The target is a cytoplasmic protein from Gammaproteobacteria.

Target sequence: MSWTLEDLQALIDSRRGWEVDSVDSGTLIINNSEDSLIAYLTVSEQQIVVESILFPEQNVHDVDALNREILQTHKLIPLTNIGVNRVDEVNYYVAYGALSSQAKDKSIIIEIATLFRNAETFIDMYNHHLAY

Starting minibinder: MSPQAKLAELVYDGEYYKEMQKELIKLYKKAVKKSGGDADKVPDALREELRKSLDGELGEFFEILIKLIQ

All structures and effects on binding described here are computed by a model, not measured.

The first trial makes Y17F, V32P, V42K and I69L. On binder helix 2, Tyr17 lies against target Pro78 and Thr114 and hydrogen-bonds to Asn118, while Val32 meets target His128. Binder Val42 (helix 3) touches target Glu69, and binder Ile69 (helix 4) target Leu76. I'd call this set a heavy loser for predicted binding. Phe17 adds target Arg117 but loses the hydrogen bond, Pro32 makes no lasting contact, and the others keep their partners. The missing hydroxyl and a proline within a helix are both plausible causes.

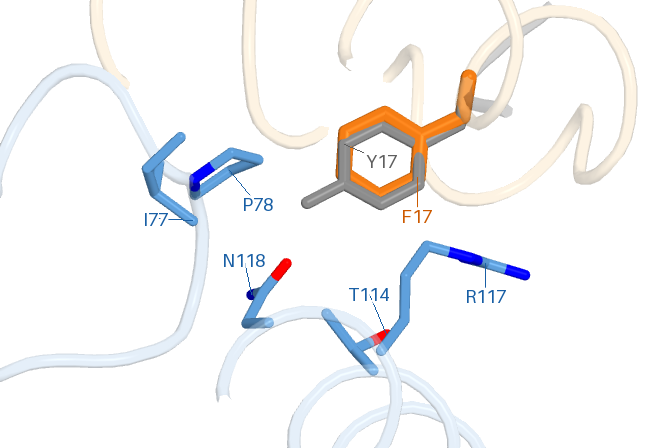
Y17F, with the old side chain in gray, the new in orange, and target Pro78, Thr114, Arg117 and Asn118 in blue. Only one of the repeated predictions is pictured each time, with dashes for its possible hydrogen bonds; the description keeps to bonds found in a majority of the models.

Next come Y12M, I25K, K29D and A39L. Binder Tyr12, on helix 1, rests on target Lys106 and Ile110; Ile25 meets target Thr121 and Asp124, Lys29 grazes that aspartate, and Ala39 touches target Ala65. With these changes, affinity is expected to fall sharply. The model cannot place the binder reliably, though Asp29 might be repelled by target Asp124.

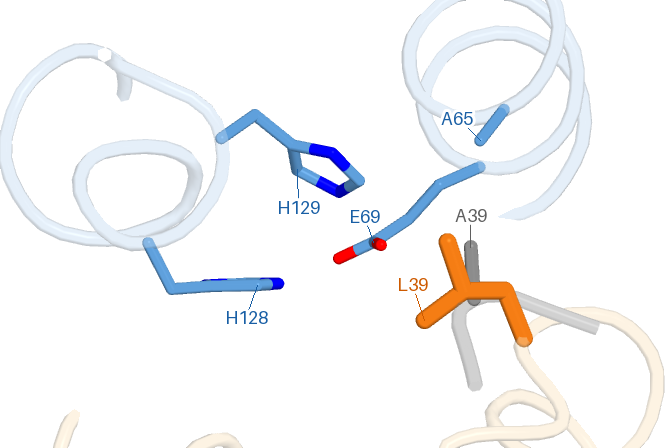
A39L beside target Ala65, Glu69, His128 and His129.

Y28H is tried alone. Binder Tyr28, on helix 2, hydrogen-bonds to target Glu69 and leans on Thr73 and Met125. Upon this change, the complex is predicted to form far less readily. His28 keeps the Glu69 bond and Met125 contact, and even bonds to that methionine's backbone, but loses Thr73. I suspect the smaller, more polar ring fills the site poorly.

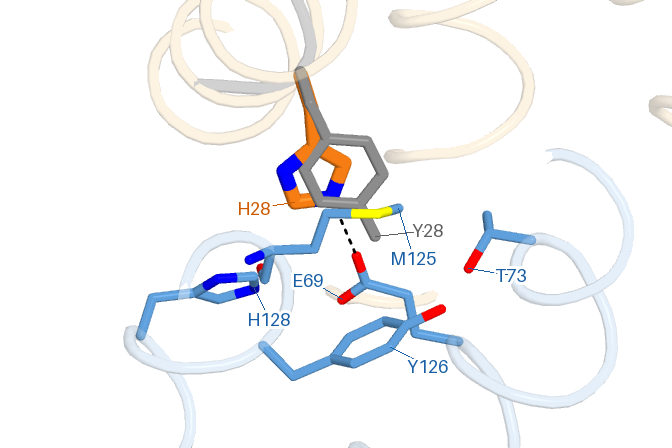
Y28H among target Glu69, Thr73 and Met125.

D40E and L65V alter binder Asp40 on helix 3, which forms a salt bridge with target Arg68, and Leu65 on helix 4, which touches target Leu76. I'd call the pair a loser for modelled binding. Both new residues only brush the target, and the salt bridge is gone. Glutamate may carry the charge too far out, and valine may be too short.

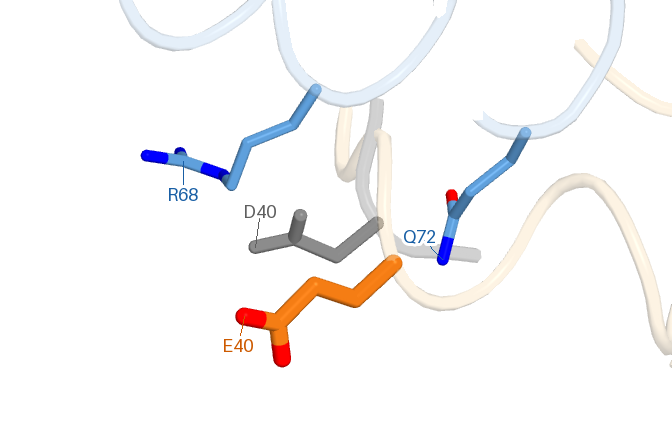
D40E near target Arg68 and Gln72.

Y28T and L65I replace the binder tyrosine that meets target Glu69, Thr73 and Met125, and the leucine against target Leu76. In this event, predicted affinity drops steeply. No dependable placement emerges. Threonine probably cannot span the tyrosine's site, though Ile65 may share the blame.

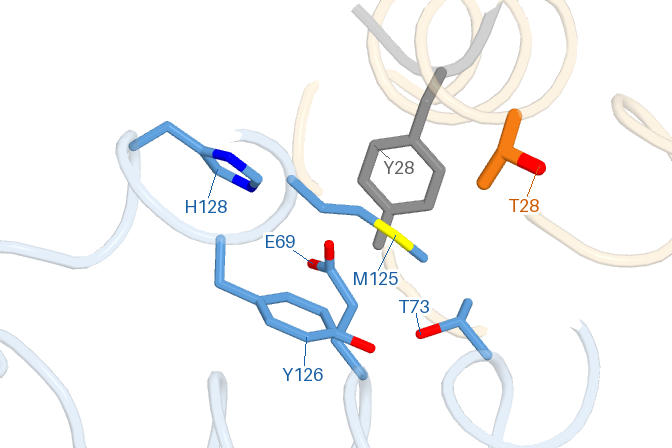
Y28T with target Glu69, Thr73 and Met125.

Still on the starting design, L68I and I69L swap neighbors on helix 4. Both old residues contact target Leu76, and Leu68 also makes a backbone hydrogen bond with target Lys75. Upon the swap, the modelled complex forms more readily, and this becomes the current lead. Those contacts survive, and Ile68 now also nestles against Lys75. On helix 3, binder Ala39 shifts from target Ala65 to Glu69, which binder Val42 leaves. Moving the branch points may improve the fit while keeping the patch hydrophobic.

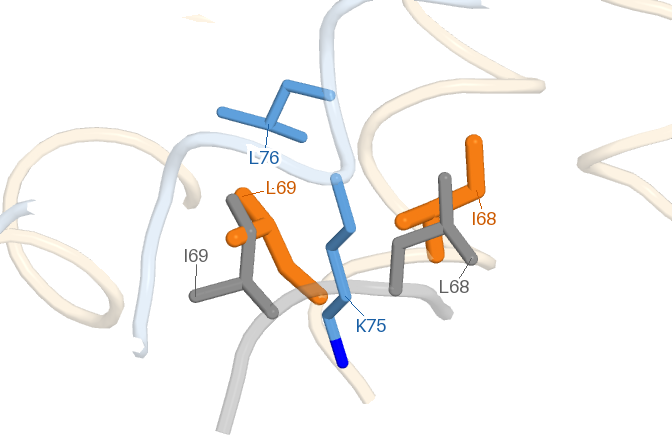
L68I and I69L against target Lys75 and Leu76.

I25V trims a helix 2 residue that, in the current lead, touches target Thr121, Asp124 and Met125. I'd call it a winner for predicted binding, and it is carried forward. Val25 retains only Asp124, so the contacts don't explain the gain. Perhaps a smaller side chain lets the helix settle better.

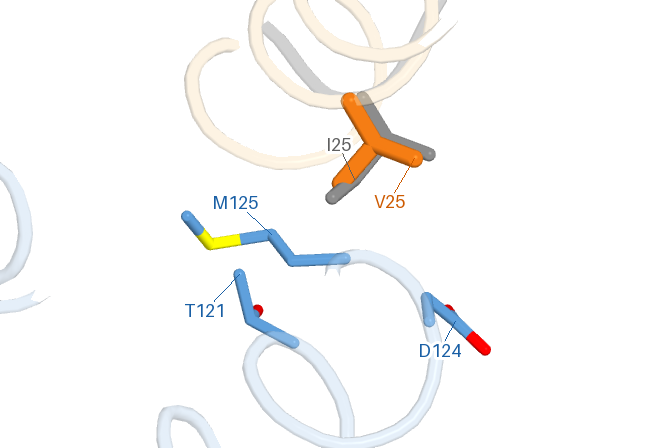
I25V facing target Thr121, Asp124 and Met125.

Q21Y, V25N, A39K and I68L follow. Binder Gln21, on helix 2, hydrogen-bonds to target Thr121; Val25 touches target Asp124, Ala39 target Glu69, and Ile68 target Lys75 and Leu76. Given these changes, affinity is expected to decrease greatly. The binder's position becomes uncertain, so I can only guess that tyrosine is too bulky for the glutamine's place, or that asparagine weakens the helix.

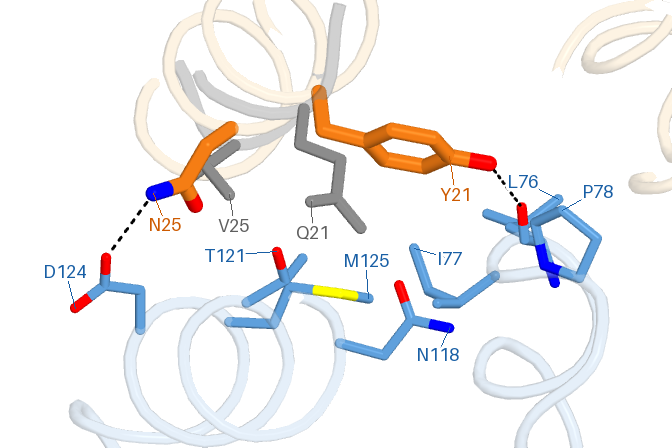
Q21Y and V25N near target Asn118, Thr121, Asp124 and Met125.

Another trial combines Y17L, Q21R, L24A and A39K. Binder Tyr17 and Gln21 hydrogen-bond to target Asn118 and Thr121 respectively, Leu24 grazes target Ile77, and Ala39 meets target Glu69. Upon these changes, the complex is predicted to form much less readily. There is no trustworthy structure to inspect, but replacing both hydrogen-bonding residues could well unseat helix 2.

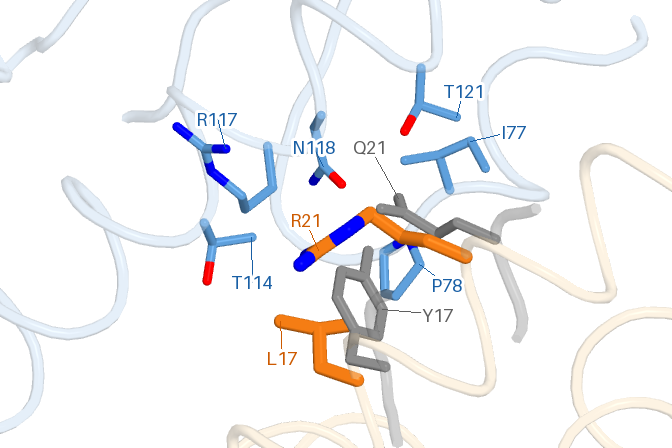
Q21R and Y17L with target Pro78, Arg117, Asn118 and Thr121.

A39S adds a hydroxyl to the helix 3 alanine beside target Glu69. I'd call it neutral for predicted binding, and the current lead stands. Ser39 touches target Ala65 and hydrogen-bonds to Glu69 and His129. Meanwhile binder Lys29 loses its bonds to target Asn127 and the Asp124 backbone, and binder Asp40 its bond to target Gln72. The gains and losses seem to cancel.

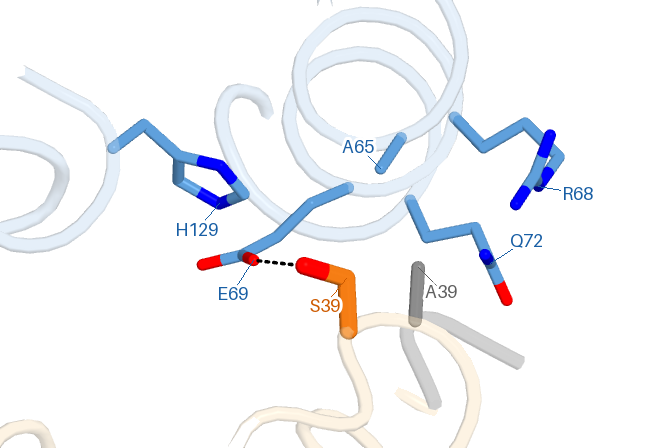
A39S among target Ala65, Glu69, Gln72 and His129.

L65M puts a flexible, unbranched side chain where binder Leu65 meets target Leu76. In this case, computed affinity stays about put, and the change is not kept. Met65 reaches the same leucine, with some contacts rearranging elsewhere. Either hydrophobic residue appears long enough for the job.

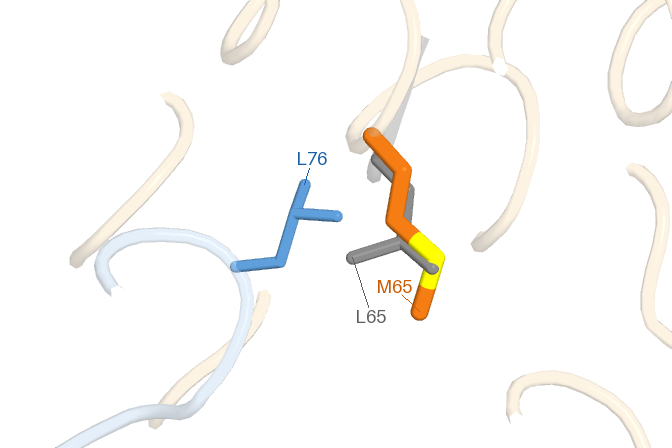
L65M beside target Leu76.

P43Q replaces the helix 3 proline resting on target Gln72. Upon this change, the modelled complex forms less readily. Gln43 still touches Gln72, but binder Gln21 loses its hydrogen bond to target Thr121. Proline's rigid backbone may help set how the whole binder sits.

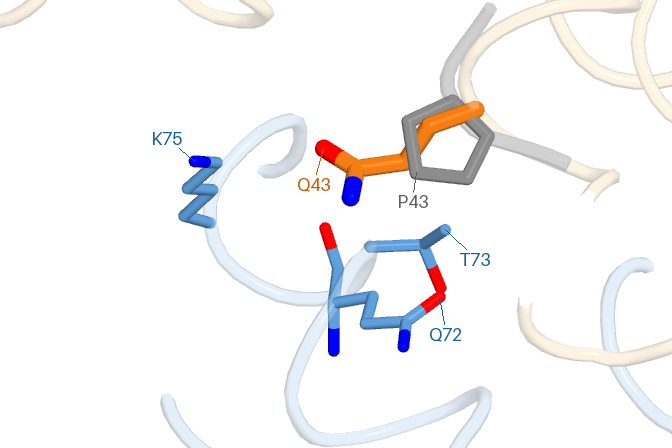
P43Q near target Gln72, Thr73 and Lys75.

G14P, E19D and L24F on helix 2 come together with A39S. Binder Gly14 and Leu24 only skim target Arg117 and Ile77 respectively, Glu19 has no regular partner, and Ala39 touches target Glu69. I'd call this set a winner for predicted binding, and it becomes the current lead. Phe24 spreads across target Leu76, Ile77 and Met125, Ser39 again bonds to target Glu69 and His129, and Pro14 and Asp19 make no lasting contact. Since A39S alone is neutral, the ring covering that hydrophobic patch is my best guess, but no trial isolates it.

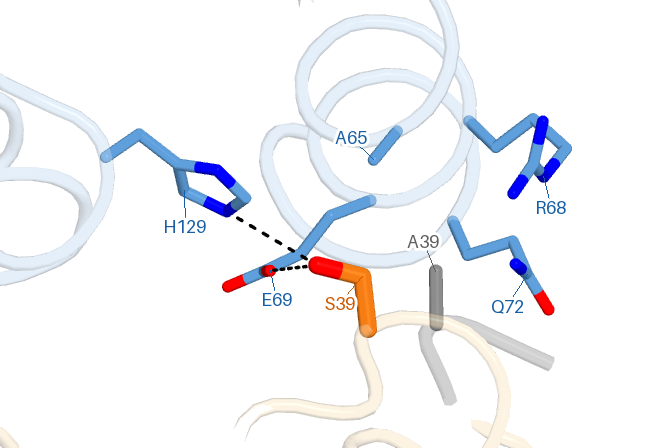
A39S with target Ala65, Arg68, Glu69 and His129.

Y17S, Y28Q, V32Q and V42N come next. Binder Tyr17 contacts target Pro78, Arg117 and Asn118, and Tyr28 target Glu69, Thr73 and Met125; Val32 and Val42 meet target His128 and Glu69 respectively. With these changes, affinity is expected to plunge. The model finds no convincing arrangement, plausibly because so much aromatic and aliphatic surface has gone.

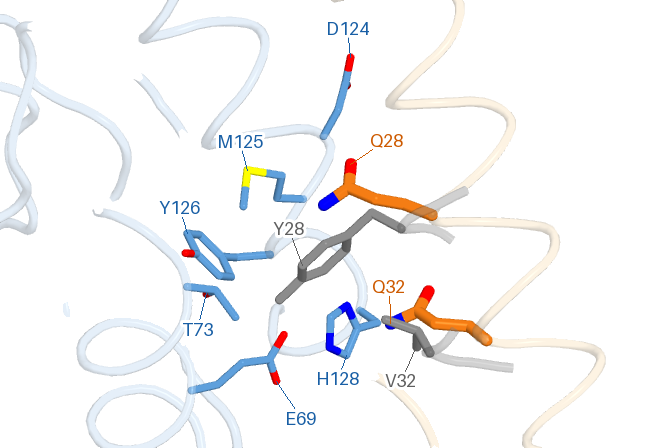
Y28Q and V32Q, laid onto the earlier design's pose, near target Glu69, Thr73, Met125 and His128.

L65M is now tried on the lead carrying Phe24, where binder Leu65 still touches target Leu76. Upon the change, the complex is predicted to form about as readily, so leucine stays. Met65 holds that contact, although binder Leu7 slips off target Leu76 and Val11 off target Pro78. Methionine again seems to offer nothing extra.

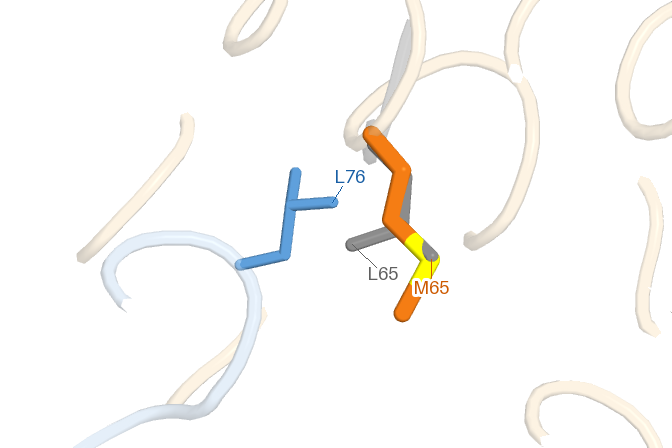
L65M against target Leu76.

Y28R and I68V change the binder tyrosine at target Glu69, Thr73 and Met125, and the isoleucine at target Lys75 and Leu76. I'd call the pair a severe loser for modelled binding. No reliable complex results. Arginine could in principle pair with Glu69, but probably cannot replace the ring's packing; the shorter valine may also cost something.

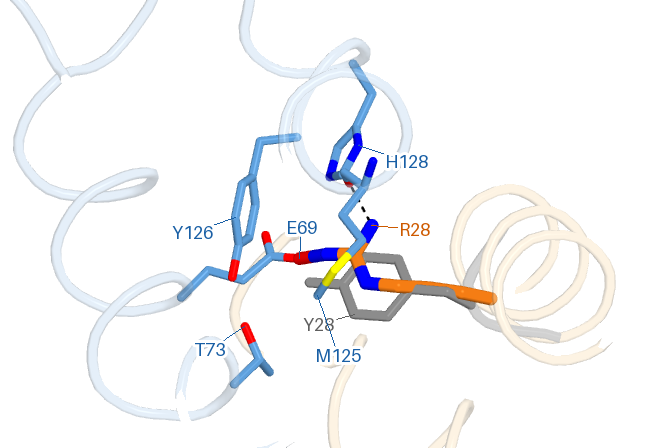
Y28R among target Glu69, Thr73 and Met125.

Y12E, Q21L, F24L and P43A span three helices. Binder Tyr12 lies on target Lys106 and Ile110, Gln21 bonds to target Thr121, Phe24 covers target Leu76, Ile77 and Met125, and Pro43 meets target Gln72. In this event, affinity is predicted to decrease. Glu12 gains a salt bridge to Lys106 and keeps Ile110, but Leu21 touches Thr121 without a hydrogen bond, and Leu24 and Ala43 scarcely reach the target. The new charge pair apparently cannot repay those losses.

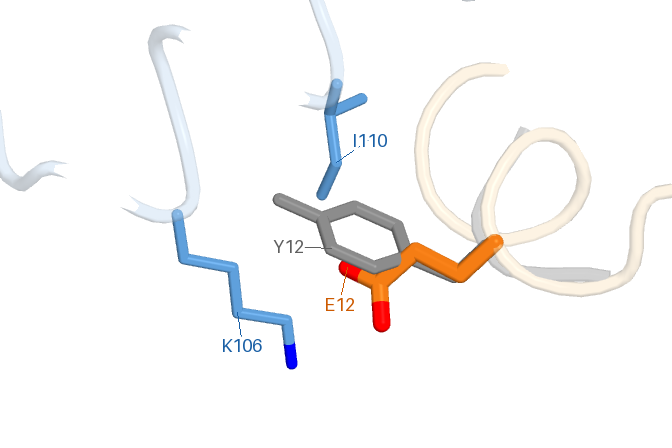
Y12E beside target Lys106 and Ile110.

Y12I, Y17F, F24R and Y28H all replace binder aromatics. Tyr12 sits at target Lys106 and Ile110, Phe24 at target Leu76, Ile77 and Met125, and Tyr17 and Tyr28 bond to target Asn118 and Glu69 respectively. Upon these changes, the modelled complex forms far less readily. Its geometry is uncertain, but Y28H is already costly alone, and Arg24 would bring charge to a hydrophobic patch.

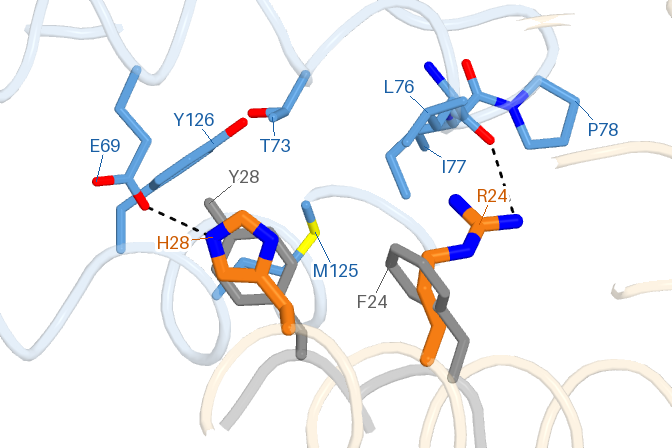
Y28H and F24R with target Glu69, Thr73, Leu76, Ile77 and Met125.

K29Q removes the charge from a helix 2 lysine lying against target Asp124. I'd call it neutral for predicted binding, and it is not kept. Gln29 hardly reaches the aspartate, which suggests that this contact contributes little.

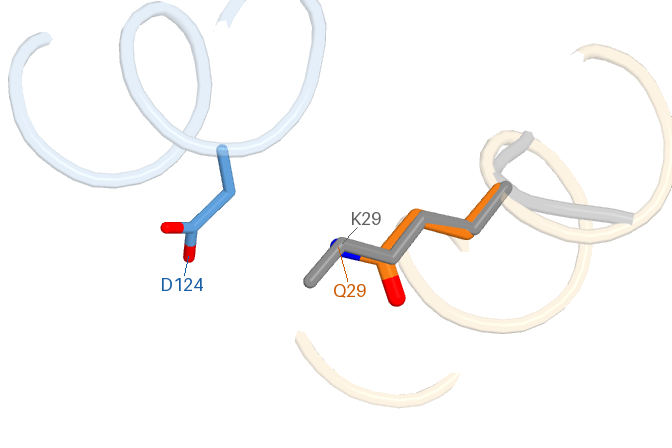
K29Q near target Asp124.

The best design overall carries G14P, E19D, L24F, I25V, A39S, L68I and I69L. It is predicted to bind far better than the start, with a confidently modelled interface.

Final sequence: MSPQAKLAELVYDPEYYKDMQKEFVKLYKKAVKKSGGDSDKVPDALREELRKSLDGELGEFFEILIKILQ

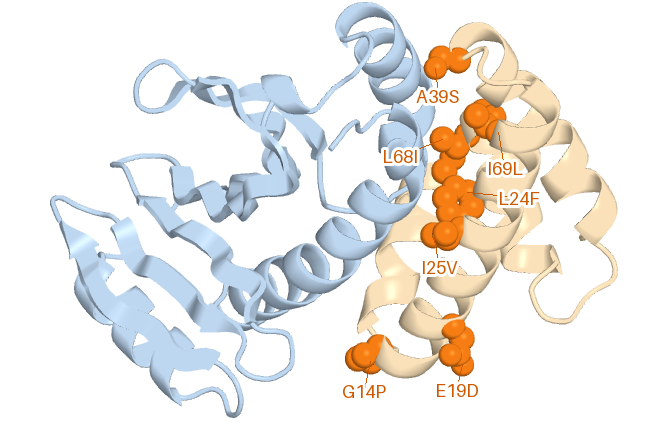
The whole final complex, with the target pale blue, the binder pale orange and side chains that differ from the start as orange spheres.

The predictions favor a binder that covers target Leu76, Ile77, Pro78, Leu79 and Met125 with hydrophobic side chains. Here that means binder Leu7 and Val11, which are never varied, an aromatic Phe24, leucine or methionine at 65, and Ile68 paired with Leu69. Around this patch they favor well-placed polar groups. The clearest case is binder Tyr28, which both packs and bonds to target Glu69. Binder Tyr17, Gln21 and Asp40 pair with target Asn118, Thr121 and Arg68 respectively, though their support comes from combined changes. The binder also does better in the model with a compact valine at 25 and proline at 43, while position 39 accepts alanine or serine, and 29 lysine or glutamine. The predictions argue against replacing Tyr28 and, less directly, against giving up the hydrogen bonds at 17 and 21, shortening 65, putting charge at 24, or placing large side chains at 39.